The target is a reverse transcriptase zinc-binding domain-containing protein from Brassica, possibly just one domain of it.

Target sequence: MQTRDHLFLRCEYTQDVWNVVFSRCHPPLASFSDWSELLSWIRAAATPELKLLRKLTSQATIFHLWKQRNNLIHNHISLSPVSIFYCIDKELKNIISARKGRKYFRSLMSMWLK

Starting antibody Fv, with heavy and light chains each numbered sequentially: VH: EVQLVESGGGLVQPKGSLKLSCAASGFTFEDASMNWVRQAPGKGLEWVARIQPMFFAYVTYYADSVKDRFTISRDDSQSMLYLQMNNLKTEDTAMYYCVRRRSNYWGQGTSVTVSS VL: DIQMTQSPASLSASVGETVTITCRASGNIDNYLAWFQQKQGKSPQLLVYNANTLHDGVPSRFSGSGSGTQYSLKINSLQPEDFGSYYCQHNYKIPFTFGGGTKLEIK

Co-folded model of the target and the binder:
């Protein structure tokens, strides 16, 4: 099972999704080959706000990639990377709006929408 | 660096069969969605088939014009894409191109002529 | 199925002119549109993807624009090497249809 972890990070389709997402949260210098590299990138954020955004974005991206994989396999529906990004965008806006009163969350919306 | 080299084209009679191959190099083939696209002589481009990588369980798609007659397949260990063409018709006469999903990498094509 | 209507089918122009080729989709394709150039006897080559992003190495005199169902490829200051055929293709959903093509000829 561990040899398949890189498919969420490395496949050309998943990279296209990550690239659209990264434009909102300071892109990494190189693609990730495993989960520890993704975690290191999250931890390397210069501010607590950026770290939180990277964390939320990564979680939403992985979830929607998993959902799209299941949808394509079972229902044969092909969605573009930008369509997946719209789903991620909607989820993140909902998460941030629901928590707008908490520390660091007010700046997240402006960071994400820029 | 990225190369896609098609082979296996030729002259074949109607209702005959032919198998096209595409040898890929210069990228991680197993990570890519792959396509066949064709162009009849003097005509435009027509998408034929797509096969997904392992992430999407190798799911395949076909244009209606070739469905149930053509089969796209791949061998990731050899970096090869295939198109098995059965029950060929004269309207299948075309140059067949191997195309990586991003469409920025096309092979040089292999010619298929279906004629009596 | 989404059909791509490309116009014009042919176009004559002189070196140094500016030309515009259009594609209309029969349904929304959310900027999942690519433009290809095909010179006589050669494979198609990508020019623009995602409606307005130039592929690496493509001269800046090429530009793509549009949204929804209406898209355009603009070629400023035509050069001799720009003559050939041009195709659009959507990548929004299966089948990934091409436009009928535009043959750009030297006047």

All structures and binding outcomes here are computed predictions, with no experiment behind them.

## Candidate 1

With heavy Phe56Tyr + light Asp30Leu, the predicted complex seems far more loosely bound. In the parent sequence, the best design so far, heavy Phe56 in CDR-H2 packs against target Tyr13, Gln68, Arg69 and Leu72, while light Asp30 makes no lasting contact. The candidate has no reliable pose. Tyrosine's added hydroxyl may fit poorly, but either substitution could be responsible.

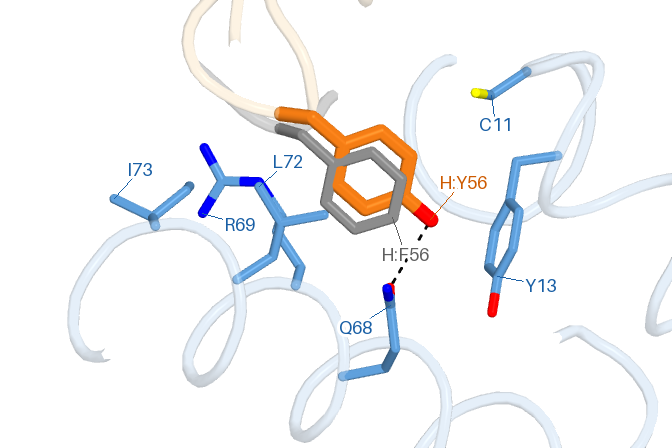
Heavy Phe56Tyr near target Tyr13, Gln68, Arg69 and Leu72, with the old side chain gray, the new one orange and target residues blue. Here and below, any dashes link polar atoms that lie close in one sampled model; the discussion ignores those that don't recur across predictions.

## Candidate 2

As a variant of the parent sequence, heavy Phe55Glu + heavy Arg102Gly is predicted to be a much weaker binder. Heavy Phe55 lies against target Leu7, Phe8, Cys11, Thr14, Leu65 and Arg69, a largely nonpolar pocket where a carboxylate would be costly to bury. Glycine also removes the salt bridge from heavy Arg102 in CDR-H3 to target Asp16. No dependable pose emerges.

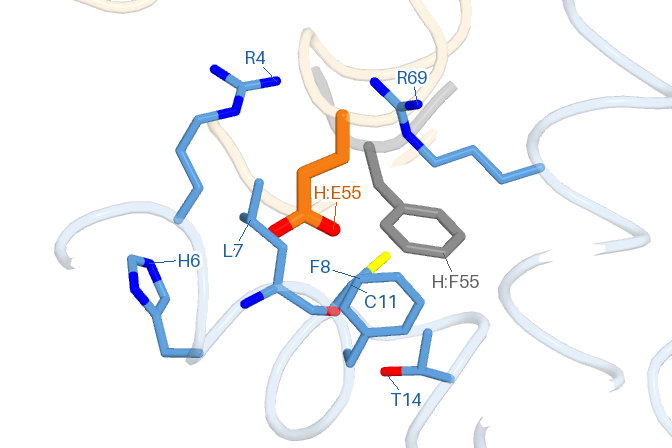
Heavy Phe55Glu laid onto the parent's pose, beside target Leu7, Phe8, Cys11, Thr14 and Arg69.

## Candidate 3

The heavy Ala32Arg + heavy Val59Tyr candidate is expected to bind much less tightly than the parent sequence. Heavy Ala32 only grazes target Glu12, and heavy Val59 rests on target Leu72 and Ile73. Both replacements are far bulkier, so crowding is plausible, though the pose is too uncertain to show it.

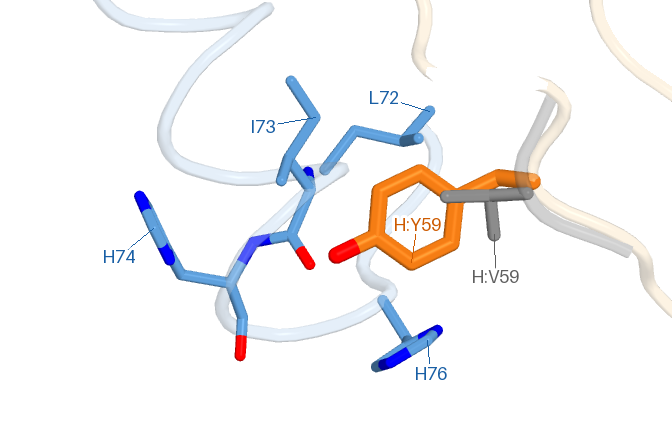
Heavy Val59Tyr laid onto the parent's pose, beside target Leu72, Ile73 and His76.

## Candidate 4

Heavy Thr28Asp + heavy Pro53Val, when placed in the parent sequence, leaves predicted binding about where it was. Heavy position 28 has no steady target contact with either residue. Heavy Val53 packs on target Cys11, which proline only brushes, but an added contact need not improve the whole interface. The parent sequence is kept.

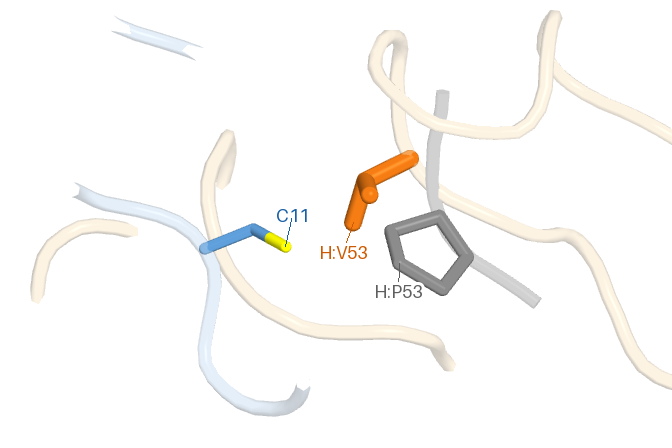
Heavy Pro53Val beside target Cys11.

## Candidate 5

For heavy Thr28Asn + heavy Arg100His, the prediction is much worse binding, with no trustworthy pose. Heavy Arg100 forms a salt bridge with target Glu12, which the shorter, mostly neutral histidine is unlikely to preserve. Since heavy position 28 makes no steady contact and tolerates aspartate, the arginine's loss is the likelier cause.

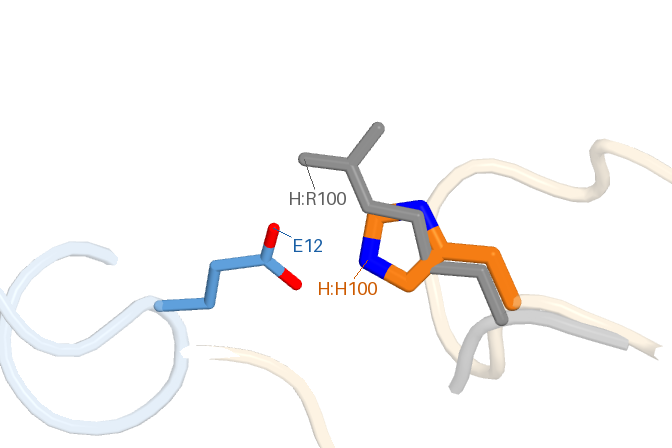
Heavy Arg100His laid onto the parent's pose, beside target Glu12.

## Candidate 6

With light Tyr32Glu + light Ile94Met, the modelled complex seems more tightly bound. Light Tyr32 in CDR-L1 hydrogen-bonds to target Ser80 and the backbone of Ser83, and packs on Ser80 and Val82. Glutamate gives up Val82 but hydrogen-bonds to both serines, whose hydroxyls are good partners for a carboxylate. Light position 94 has no steady contact before or after, which points to the glutamate without isolating it. Both substitutions enter the parent sequence.

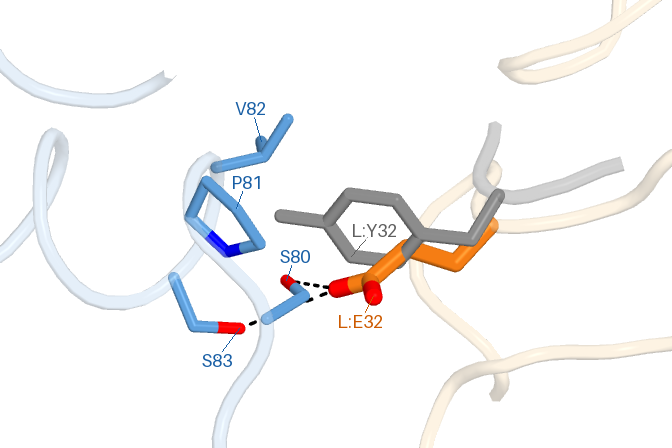
Light Tyr32Glu beside target Ser80, Pro81, Val82 and Ser83.

## Candidate 7

Heavy Phe56Ser + heavy Val59Leu is predicted to be a far weaker binder than the new parent sequence. Serine cannot replace the ring's broad contact with target Tyr13, Gln68, Arg69 and Leu72. Leucine stays hydrophobic but presents a different shape to target Leu72, Ile73 and His76. Neither change can be examined further, as the pose is unreliable.

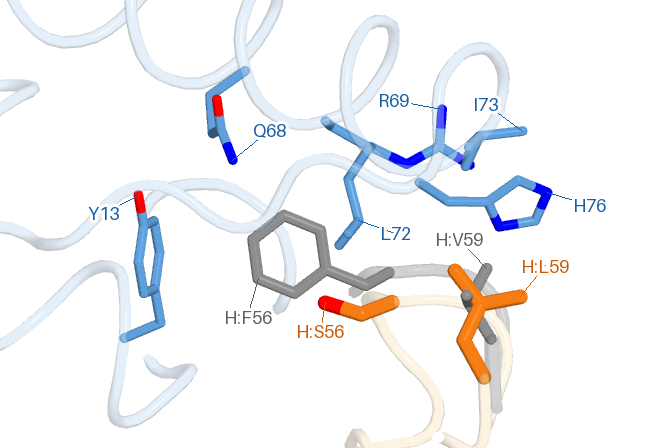
Heavy Phe56Ser + heavy Val59Leu beside target Tyr13, Gln68, Arg69, Leu72, Ile73 and His76.

## Candidate 8

The heavy Gln52Glu + heavy Ala57Asp candidate is expected to bind more tightly than the parent sequence. Heavy position 52 still packs on target Leu72, and heavy position 57 on target Ile73, so these contacts do not explain the gain. One inference is that negative charge in CDR-H2 complements nearby target Arg4 and Arg69. Both substitutions are carried forward.

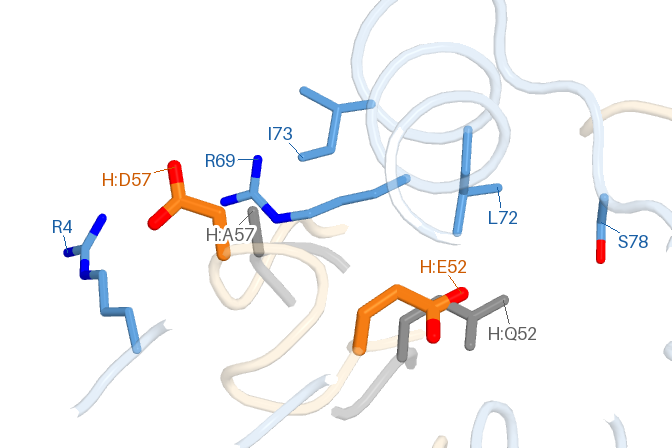
Heavy Gln52Glu + heavy Ala57Asp beside target Arg4, Arg69, Leu72 and Ile73.

## Candidate 9

Placing heavy Phe55Arg + light Asn91Asp in the parent sequence shifts predicted binding unfavorably. Heavy Arg55 keeps much of the ring's packing and adds hydrogen bonds to target Gln68 and the backbones of Leu7 and Leu65, but loses packing on Phe8 and Arg69. Those bonds may not repay the cost of burying a charge. Light position 91 only skims target Ser80's neighbor Ser78 with either residue, though its new charge could also matter.

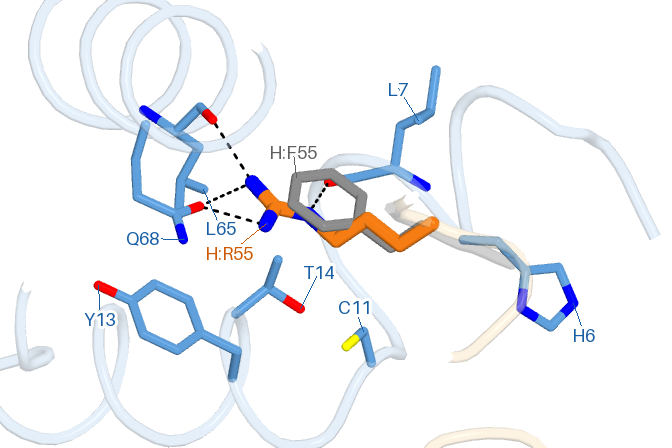
Heavy Phe55Arg beside target Leu7, Cys11, Thr14, Leu65 and Gln68.

## Candidate 10

For heavy Met54Glu + light Asn91Arg, the prediction is better binding. Heavy Glu54 keeps methionine's packing on target Leu7 and adds a salt bridge to target Arg4, so both its aliphatic stem and its charged tip find partners. Light Arg91 still only skims target Ser78. Elsewhere, heavy Arg101 gains contact with target Tyr13, and heavy Arg102 with target Glu12 and Gln15. The two substitutions share the credit and join the parent sequence.

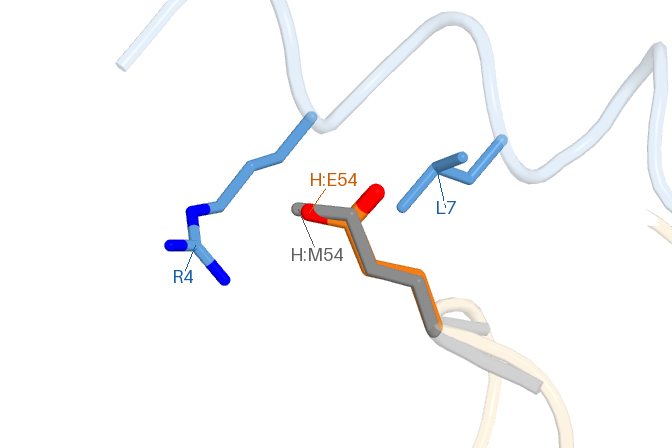
Heavy Met54Glu beside target Arg4 and Leu7.

## Candidate 11

With heavy Arg101Phe + light Glu32Asn, the computed complex seems far more loosely bound. Heavy Arg101 packs on target Tyr13 and pairs with target Asp16, whereas phenylalanine holds no steady contact. Light Asn32, shorter than glutamate and neutral, loses the hydrogen bonds to target Ser80 and Ser83. Separate polar anchors thus disappear together.

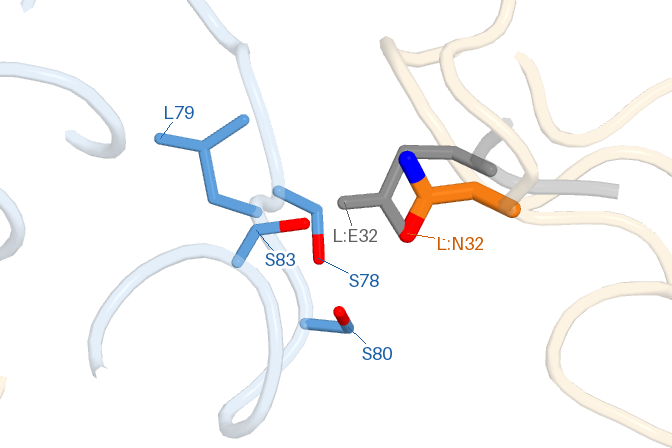
Light Glu32Asn beside target Ser78, Leu79, Ser80 and Ser83.

## Candidate 12

As a variant of the parent sequence, heavy Phe27Tyr + light Arg91Met is a weaker predicted binder. Heavy position 27 stays marginal to target Glu12, as does light position 91 to target Ser78, so direct contacts explain little. CDR-H3 rearranges, however: heavy Arg101 trades target Tyr13 for Glu12, and heavy Arg102 trades target Glu12 and Gln15 for Ser78. Light Arg91 may help position this loop indirectly.

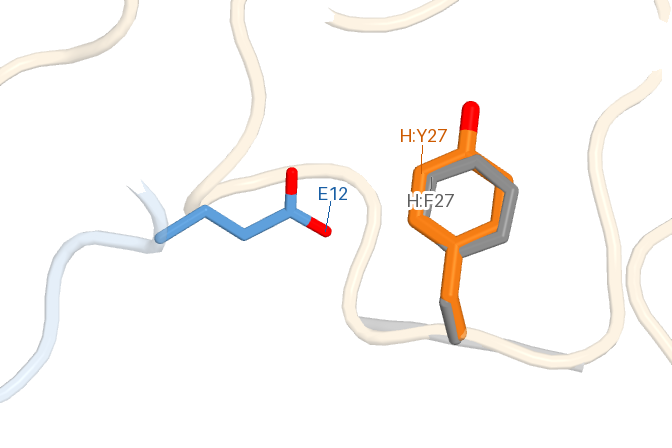
Heavy Phe27Tyr beside target Glu12.

## Candidate 13

The heavy Arg102Tyr + light Glu32Phe candidate is expected to bind far less tightly than the parent sequence. Heavy Tyr102 packs on target Pro81, abandoning arginine's contact with target Glu12, hydrogen bond to Gln15 and salt bridge to Asp16. Light Phe32 rests against target Ser80 and Ser83 but cannot hydrogen-bond through its ring. Aromatic packing appears a poor substitute on these polar surfaces.

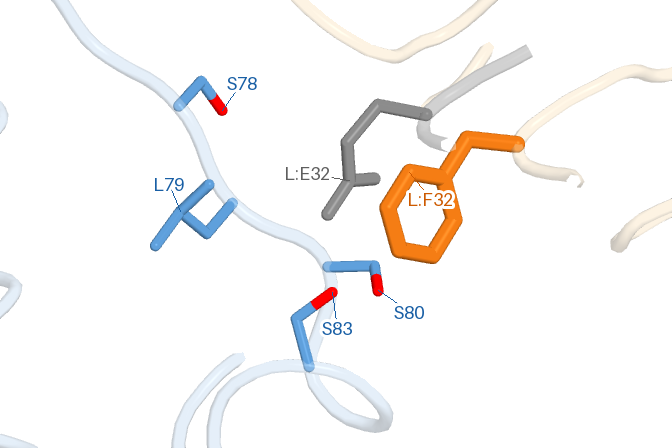
Light Glu32Phe beside target Ser78, Leu79, Ser80 and Ser83.

## Candidate 14

Heavy Glu54Tyr + heavy Arg100Tyr, when placed in the parent sequence, shifts predicted binding sharply for the worse. Heavy Tyr54 keeps target Leu7 but loses the salt bridge to Arg4, and heavy Tyr100 hardly reaches target Glu12. The binder also shifts on the target, plausibly because those charge pairs help hold it in register.

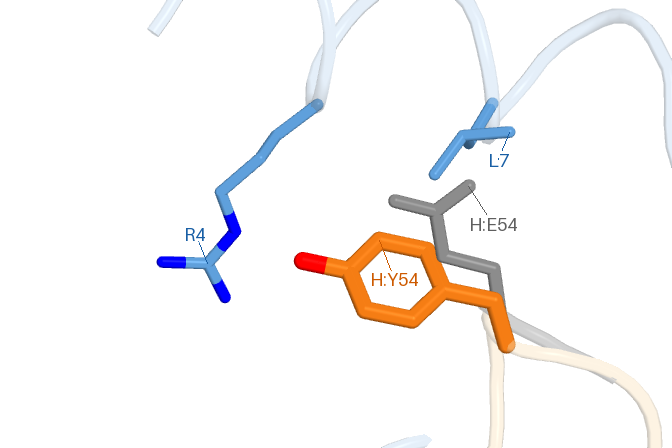
Heavy Glu54Tyr beside target Arg4 and Leu7.

## Candidate 15

For heavy Phe56Trp + heavy Arg102Tyr, the prediction is much worse binding. Heavy Trp56 keeps target Tyr13, Arg69 and Leu72 and adds Gln68, but heavy Glu52 and Tyr61 lose their contacts with target Leu72. Heavy Tyr102 again forfeits the bonds to target Gln15 and Asp16. That loss could account for the outcome, so tryptophan's own effect remains unclear.

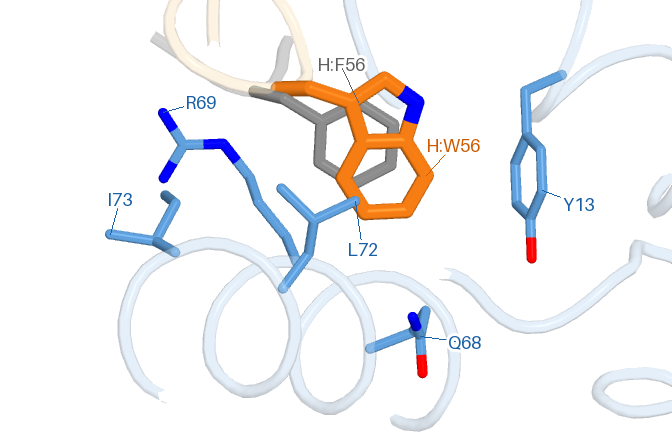
Heavy Phe56Trp beside target Tyr13, Gln68, Arg69, Leu72 and Ile73.

## Candidate 16

With heavy Pro53Lys + light Asn50Met, the modelled complex seems much more loosely bound. Light Met50 in CDR-L2 replaces a hydrogen bond to target Ser80 with packing alone. Heavy Lys53 grazes target Tyr13 instead of Cys11, and heavy Asp31 loses its backbone hydrogen bond to target Glu12. Since valine is tolerated at heavy position 53, any harm there probably reflects lysine's length or charge.

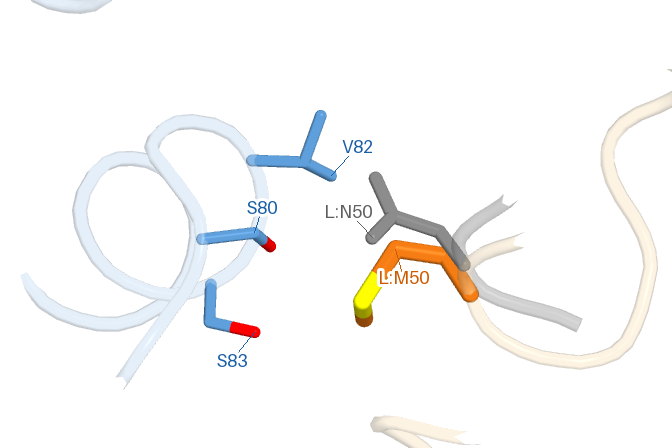
Light Asn50Met beside target Ser80, Val82 and Ser83.

## Candidate 17

Heavy Phe56Tyr + light Glu32Tyr is predicted to be a far weaker binder than the parent sequence. Heavy Tyr56 keeps target Arg69 and Leu72 but loses Tyr13. Light Tyr32, the starting residue, now only packs on target Ser80, without glutamate's hydrogen bonds, and light Asn50 loses its bond to that serine too. Both chains give up contacts, so neither substitution can be singled out.

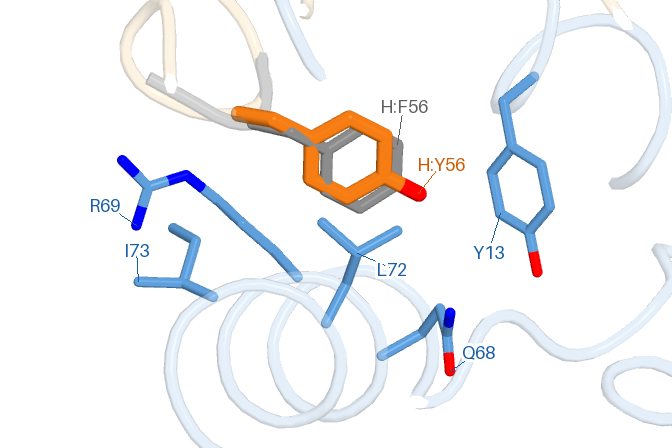
Heavy Phe56Tyr beside target Tyr13, Gln68, Arg69, Leu72 and Ile73.

## The resulting design

Candidate 10 is the best overall, with a confidently modelled interface and far better predicted binding than the start. It carries heavy Gln52Glu + Met54Glu + Ala57Asp and light Tyr32Glu + Asn91Arg + Ile94Met.

Its sequence: VH: EVQLVESGGGLVQPKGSLKLSCAASGFTFEDASMNWVRQAPGKGLEWVARIEPEFFDYVTYYADSVKDRFTISRDDSQSMLYLQMNNLKTEDTAMYYCVRRRSNYWGQGTSVTVSS VL: DIQMTQSPASLSASVGETVTITCRASGNIDNELAWFQQKQGKSPQLLVYNANTLHDGVPSRFSGSGSGTQYSLKINSLQPEDFGSYYCQHRYKMPFTFGGGTKLEIK

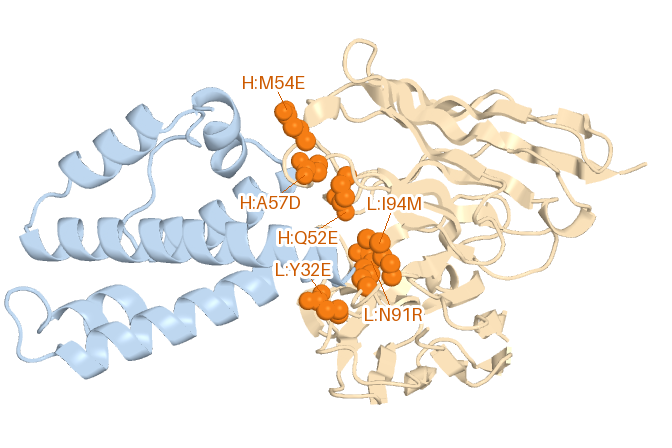
The whole final complex, with the target pale blue, the binder pale orange and side chains that differ from the start as orange spheres.

Because substitutions come in pairs, preferences at single positions are inferences. The predictions favor a hydrophobic CDR-H2 core: heavy Phe55 in the pocket around target Leu7, Phe8 and Leu65, heavy Phe56 against target Tyr13, Arg69 and Leu72, and compact heavy Val59 on target Ile73. Around it they favor acids at heavy positions 52, 54 and 57, with Glu54 pairing with target Arg4 and, in the final model, Asp57 with target Arg69.

The acidic patch at target Glu12 and Asp16 favors arginines at heavy positions 100, 101 and 102. Target Ser80 and Ser83 favor hydrogen-bonding partners, namely light Glu32 and, for Ser80, light Asn50. Light residues 92 to 94 and Phe96 line the target loop from His76 to Leu79, with arginine preferred at light position 91 despite little direct contact.

The predictions advise against charge at heavy position 55, replacing heavy Phe56 even with another aromatic, enlarging heavy Val59, and trading salt bridges or serine hydrogen bonds for ring packing.